# Binding a mixed polar and nonpolar surface on an Rrf2 regulator

A site that mixes charges, amides and small hydrophobic side chains poses a chemical problem: a binder must cover the nonpolar surface while replacing the water it strips from polar groups. Here such a site lay on an Rrf2 family transcriptional regulator from Verrucomicrobiota, and the binder was a 67-residue helical miniprotein. All structures were predicted, and all binding outcomes were computed from their interfaces rather than measured.

Target sequence: MVKVSQKLEYACRAVVCLAKHYDGSTLVNLEDIAQQEDISASFLVQILNDLKRYGLVDSRRGKAGGYLLPRPPAKISLREVVQAIEPGLLTTPENCSGASGPAVNEIWRGLSKFVDERLGGLTLESMASETGEPMYFI

Starting binder: SRRRSRASRRIIRRERRRLEDLDDNADAEEILDYIRRMDGATRRALLEYYREHDGDDPLYYYLLAVQ

The predicted pose of the binder on its target:
Amino acid sequence: MVKVSQKLEYACRAVVCLAKHYDGSTLVNLEDIAQQEDISASFLVQILNDLKRYGLVDSRRGKAGGYLLPRPPAKISLREVVQAIEPGLLTTPENCSGASGPAVNEIWRGLSKFVDERLGGLTLESMASETGEPMYFI
Amino acid sequence: SRRRSRASRRIIRRERRRLEDLDDNADAEEILDYIRRMDGATRRALLEYYREHDGDDPLYYYLLAVQ
């Protein structure tokens, strides 16, 4: 099972928050993100800076400043967020000694590849969608 | 509003520009390390500046994190 750090979990909340507000130009200020997503503002500023270094967030300073996604949410994947914040999440053990080590390692590589492909298929747009059960479903 | 000497305002303006440059070019830990090495009086004056003029600025929260 993949273990998600608190930093990665908060980063995901932050970018999904930005995706929900995305219109291509409107900024969301730091305190609003922090309040909506229940993240301390001092920790959030550090997370958002790291995302900015990886090109997943843009920012502007000053009274009217804030954050926005640099691209449409449909064009940003969860894989990109994981790679920016916790790239080791998808690594497999390098030590695979013993007669059975290579075979066991291959199983883990297969699972890791599956998770990687799944993350690449999850966009911030899809994560921001709050689709409940369709009302026609009775 | 609170008055400041001309020399104090110059120091605050210079450090603000430095922090803005770091925010554009450095990671979070580099920004925090710079603030930690800053003279305590200057750091407090910057914190007061952002509180009075721009409490929404991300640099304010870096300064708070070092307190």

The binder's helix 1 faced the target's basic K52, R53 and R61, while helix 4 lay against the target's hydrophobic L30, A41 and V45. Each mutant was compared with its parent, the best design so far. Below, residues belong to the binder unless assigned to the target.

## 1. E20->W and D27->P

In helix 1, E20 lay against target R61 and made a backbone hydrogen bond with it. Loop residue D27 only grazed target N49, D50 and R53. Modeling suggested that, upon these substitutions, the binder gained affinity, and the mutant became the parent.

W20 rested on target R61, and P27 on target R53. Arginine offers a flat guanidinium group and a hydrocarbon stem, so either ring may have supplied useful packing.

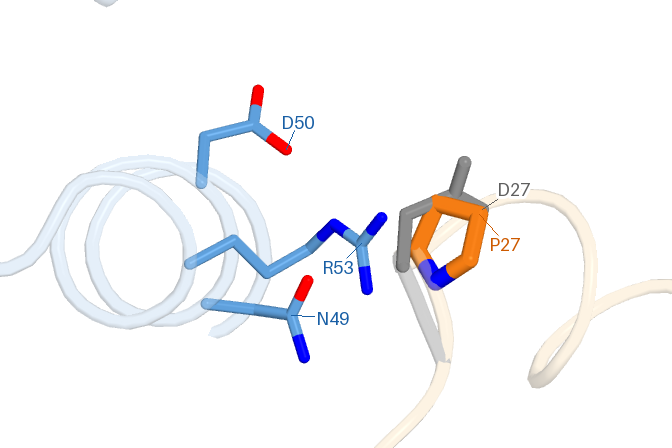
D27->P beside target N49, D50 and R53, with the old side chain gray, the new one orange and target residues blue. The close-ups each come from a single predicted structure, whose polar contacts are dashed; the description keeps to bonds found in a majority of the models.

## 2. W20->E and A65->P

W20 leaned on target R61, while A65 in helix 4 brushed target S42 and Q46. With both replaced, the complex was predicted to form less readily, and the parent was kept.

E20 still reached target R61, but P65 had no lasting contact. Losing the indole could explain the result, as could placing proline, which lacks a backbone NH, in a helix.

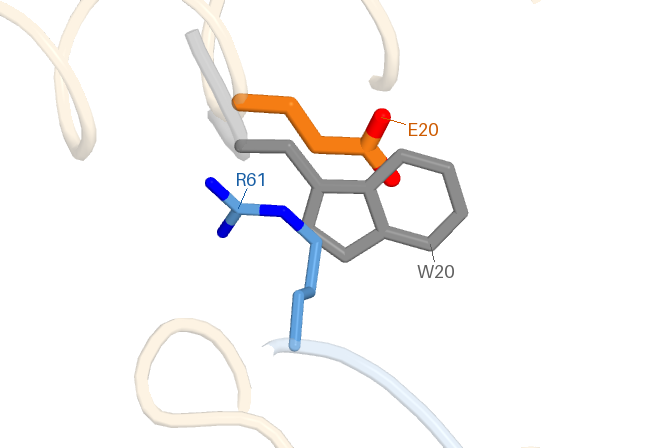
W20->E beside target R61.

## 3. D23->Y and P58->F

D23 in helix 1 hydrogen-bonded to target N49 and formed a salt bridge with target K52. P58 in helix 4 touched target Y67. With these substitutions, predicted affinity stayed about where it was, and neither was carried forward.

Y23 lay against target N49 and K52 and hydrogen-bonded to target S59, while F58 spread from target L30 and V45 to Y67. The added packing may have been offset by the loss of salt bridges to target K52.

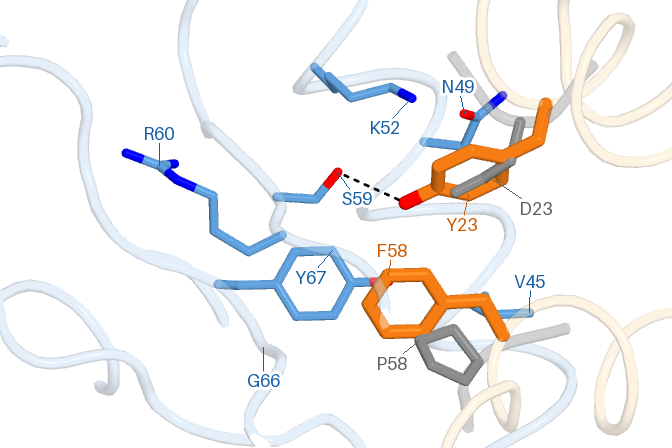
P58->F and D23->Y among target V45, N49, K52, S59, R60, G66 and Y67.

## 4. A26->R and A28->V

Loop residue A26 and helix 2 residue A28 both made backbone hydrogen bonds with target N49, and A28 nestled against target Q46 and N49. For this binder, the pair was predicted to hinder binding severely and was discarded.

V28 kept the packing, but both hydrogen bonds vanished and R26 scarcely reached the target. A branched valine may have crowded this close approach, or arginine may have been unwelcome near target R53.

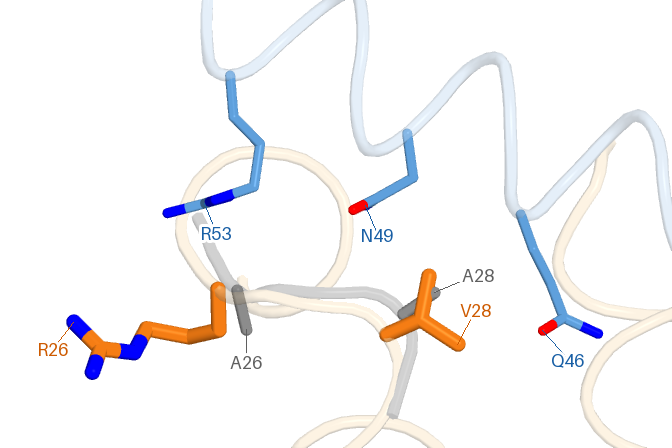
A28->V and A26->R beside target Q46, N49 and R53.

## 5. G55->H and A65->H

Loop residue G55 skimmed target E31, and A65 lightly touched target S42 and Q46. The computed effect of the histidines on binding was negative, so the parent stood.

H65 met target S42 and hydrogen-bonded to target Q46, while H55 stayed peripheral. Y61 lost its backbone hydrogen bond with target S42. That loss, or reduced loop flexibility without glycine, may have outweighed the new contacts.

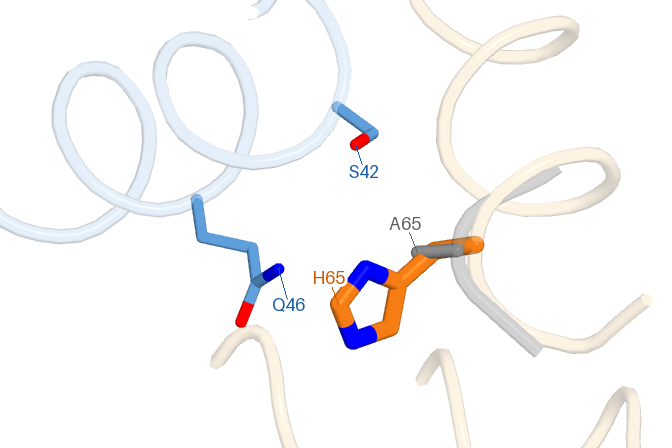
A65->H beside target S42 and Q46.

## 6. D56->N and Y62->F

Loop residue D56 sat near the like charge of target E31. Y62 in helix 4 touched target V45 and hydrogen-bonded to target N49. Modeling suggested that the mutant roughly retained its affinity, and the parent was unchanged.

N56 contacted target N29 and G65 and hydrogen-bonded to the backbone of target K63, while F62 covered target V45 and N49. Any relief of repulsion was perhaps balanced by lost backbone hydrogen bonds with target N49.

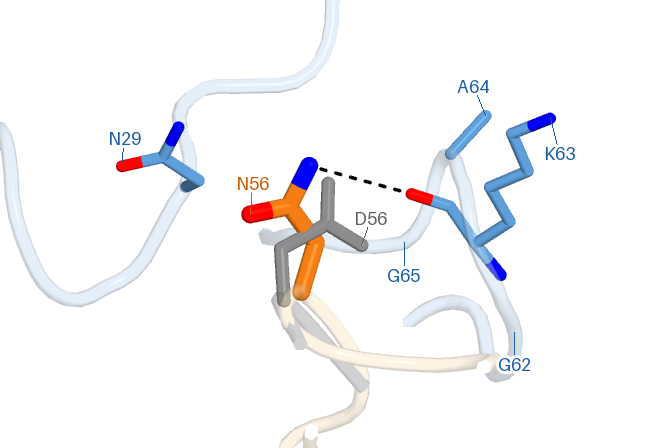
D56->N near target N29 and G62 through G65, with the old binder laid onto the new pose.

## 7. G55->P and Y61->H

G55 hardly met target E31, whereas Y61 in helix 4 covered target L30, E31, A41 and V45 and hydrogen-bonded to that glutamate. After these substitutions, the complex was expected to form less readily, and both were dropped.

H61 preserved the hydrogen bonds but no longer packed against target E31, and P55 added no contact. The smaller ring may have fitted less well, although this mutant, like mutant 5, also gave up a flexible glycine.

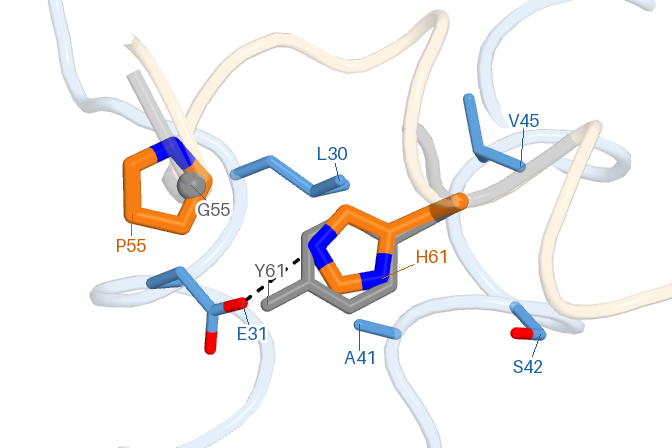
Y61->H and G55->P beside target L30, E31, A41, S42 and V45.

## 8. D56->K, Y61->N and A65->L

D56 lay near target E31, Y61 covered the hydrophobic patch, and A65 grazed target S42 and Q46. With all three replaced, modelled affinity stayed roughly level, and the parent was retained.

The binder shifted on the target. K56 touched target G65, N61 reached only target L30, and L65 settled on target S42 and V45. Leucine packing and the charge reversal may have compensated for the missing ring in this altered pose.

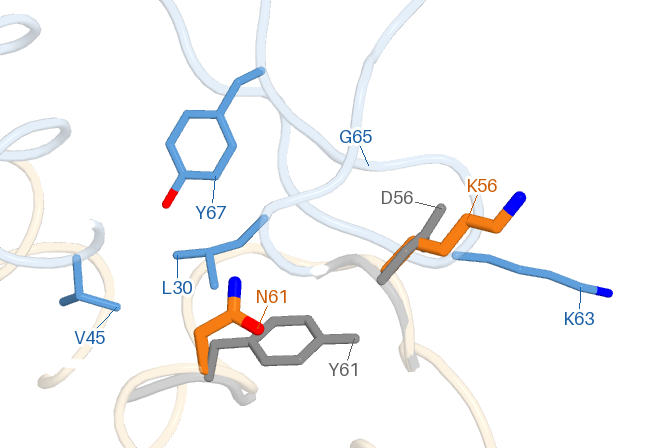
Y61->N and D56->K near target L30, V45, K63, G65 and Y67, with the old binder laid onto the new pose.

## 9. R17->E and A41->R

Neither R17 in helix 1 nor the binder's A41 in helix 3 consistently touched the target. For this binder, the substitutions were predicted to help binding, and the mutant became the parent.

The new side chains also stayed clear of the target, and P58 lost its contact with target Y67. The contacts did not explain the gain.

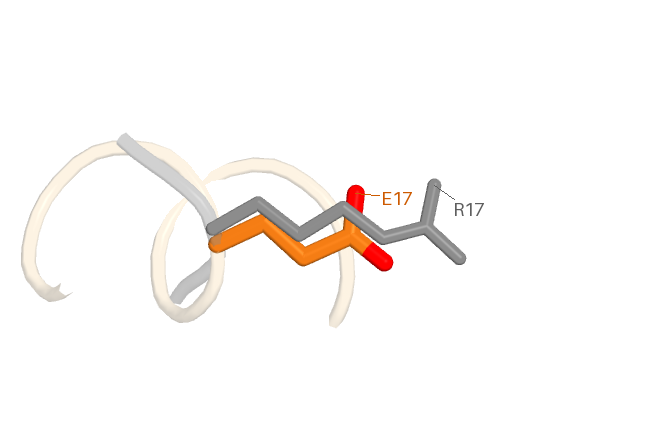
R17->E, with no target residue close enough to be drawn.

## 10. D56->N and Y61->F

In this parent, D56 hydrogen-bonded to target N29 near target E31, and Y61 hydrogen-bonded to that glutamate from the hydrophobic patch. The predicted effect of the pair on binding was negative, and it was set aside.

N56 reached the backbone of target K63. F61 stayed on target L30, E31 and V45 but lost target A41 and the hydrogen bonds with target E31 and S42. The tyrosine hydroxyl had plausibly helped to seat the ring.

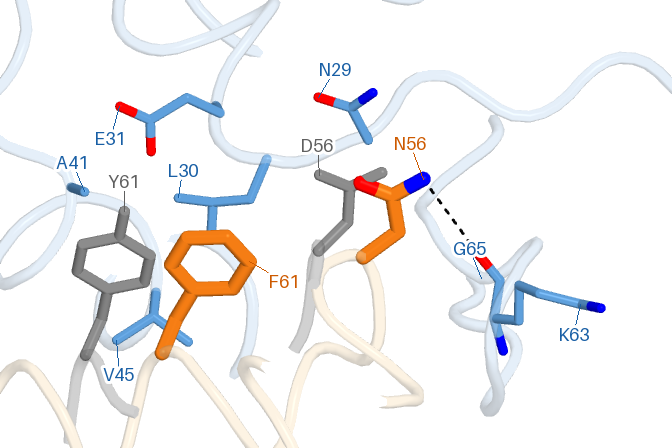
Y61->F and D56->N among target N29, L30, E31, A41, V45, K63 and G65.

## 11. D23->Y, A26->E and Y62->F

D23 paired with target K52, and A26 made a backbone hydrogen bond with target N49. Y62 touched target V45 and Q46 and hydrogen-bonded to target N49. With these substitutions, predicted affinity rose, and all three entered the parent.

Y23 lay across target N49, S59 and R61 and hydrogen-bonded to target Y67. E26 kept the backbone bond, and F62 covered target V45, Q46 and N49. Broader packing probably contributed, and E26 may have restored the negative charge lost at position 23. Y23 and F62 had each appeared in a neutral mutant, so no single substitution could take the credit.

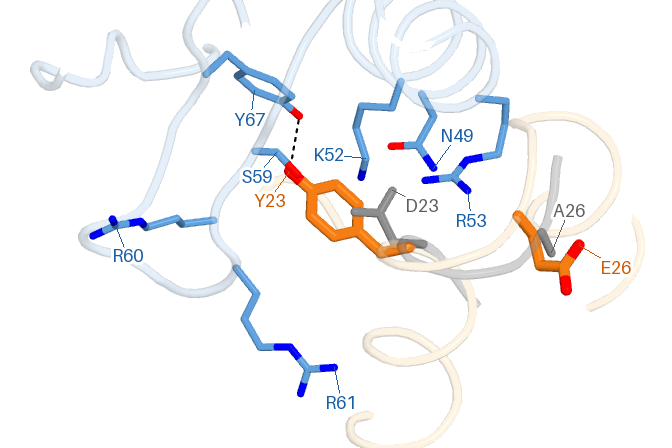
D23->Y and A26->E among target N49, K52, R53, S59, R60, R61 and Y67.

## 12. D56->N and Y61->F

In the new parent, D56 remained near target E31, to which Y61 still hydrogen-bonded. When this pair was repeated, the complex was predicted to form far less readily, and the parent was kept.

N56 touched target E31. F61 retained most of the packing but could not hydrogen-bond to that glutamate, again suggesting a role for the hydroxyl. Farther away, D21 lost its salt bridge with target R61.

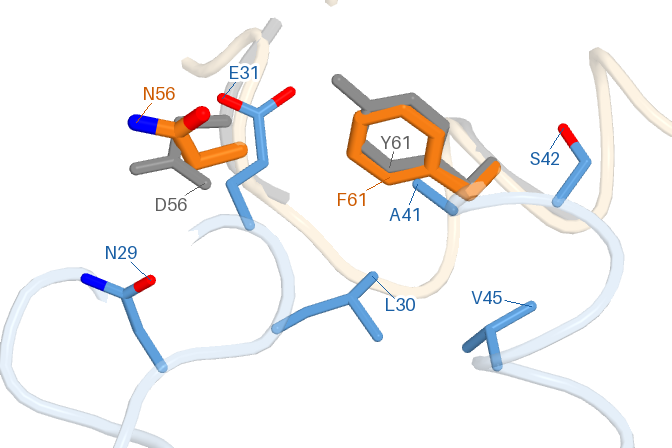
Y61->F and D56->N beside target N29, L30, E31, A41, S42 and V45.

## 13. D24->E and D56->N

D24 in helix 1 formed a salt bridge with target R61 and a backbone hydrogen bond with target R53, while D56 neighbored target E31. With these substitutions, computed affinity fell sharply, and neither was kept.

E24 merely brushed target K52, N56 skimmed target N29 and E31, and D21 also lost its salt bridge. Glutamate conserved the charge, so its extra length may have spoiled the geometry, though N56 could have shared the blame.

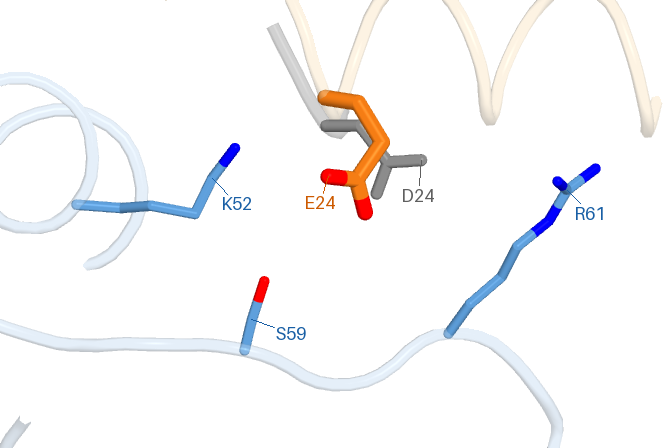
D24->E beside target K52, S59 and R61.

## 14. D54->E and Y61->F

Loop residue D54 grazed target K63, and Y61 bridged the hydrophobic patch and target E31. For this binder, the pair was expected to hinder binding greatly and was rejected.

E54 had no stable contact, F61 lacked the hydrogen bond to target E31, and helix 1 lost contacts with target N49, R61 and G62. The missing hydroxyl was again a suspect, but the longer acid may also have disturbed the loop.

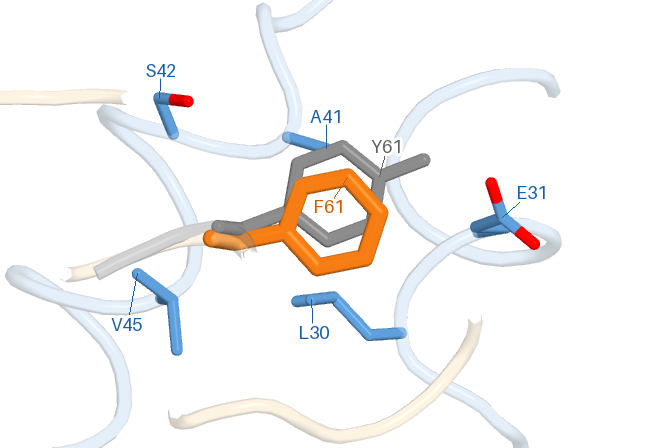
Y61->F beside target L30, E31, A41, S42 and V45.

## 15. H53->L and D56->N

Loop residue H53 had no persistent target contact, and D56 lay close to target E31. The modelled effect on binding was negative, leaving the parent in place.

L53 only just reached target K63, N56 rested on target E31, and D24 lost its backbone hydrogen bond with target R53. No mutant containing D56->N had improved on its parent, suggesting that the apparent repulsion cost little.

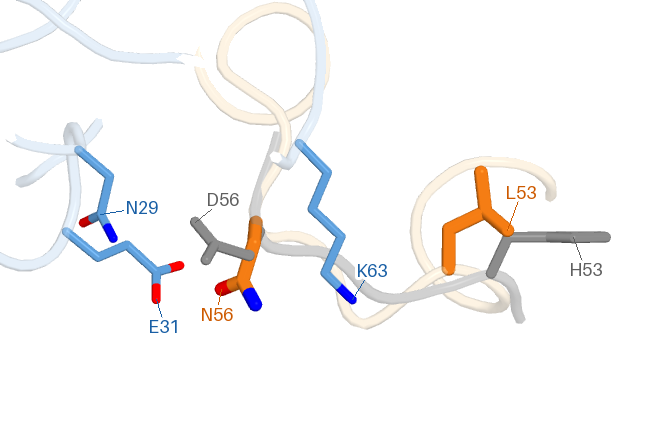
D56->N and H53->L beside target N29, E31 and K63.

## 16. R4->Y and D54->E

R4, near the N terminus, made no regular target contact, and D54 lightly touched target K63. Modeling suggested that, upon these substitutions, the binder lost much of its affinity, and the parent was retained.

Y4 and E54 gained no contacts, while W20, D21 and D24 lost interactions with target G62, R61 and R53, respectively. Both mutants containing D54->E had fared very poorly, which cast suspicion on it, although its own contacts offered no explanation.

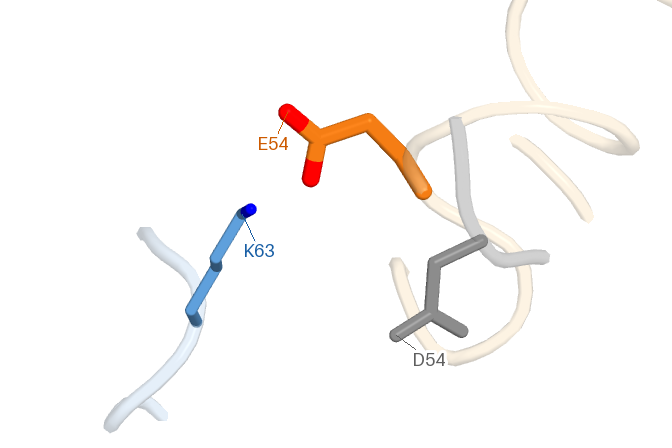
D54->E beside target K63.

## What this target wants from a binder

The best design was mutant 11, which carried R17->E, E20->W, D23->Y, A26->E, D27->P, A41->R and Y62->F. It was predicted to bind far better than the starting binder, with a confidently modelled interface.

Final binder: SRRRSRASRRIIRRERERLWDLYDNEPAEEILDYIRRMDGRTRRALLEYYREHDGDDPLYYFLLAVQ

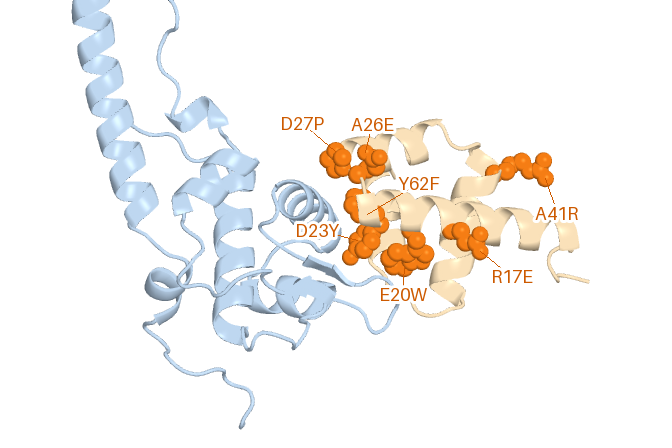
The final complex, with the target pale blue, the binder pale orange and side chains that differ from the start as orange spheres.

Because substitutions always came in groups, individual preferences remained inferences. Around target N49, R53 and R61, the predictions favored rings at binder positions 20, 23 and 27, alongside short acids at 21 and 24 that paired with target R61. They also favored a small alanine at 28, close against target Q46.

On the hydrophobic patch, the predictions favored tyrosine at 61, whose ring covered target L30, A41 and V45 while its hydroxyl reached target E31, with an aromatic neighbor at 62. Replacing Y61 was tolerated only with other substitutions and a shifted pose. The combinations to avoid, by these predictions, were those that lengthened D24 or D54, replaced G55, put proline at 65, paired R26 with V28, or exchanged Y61 for phenylalanine.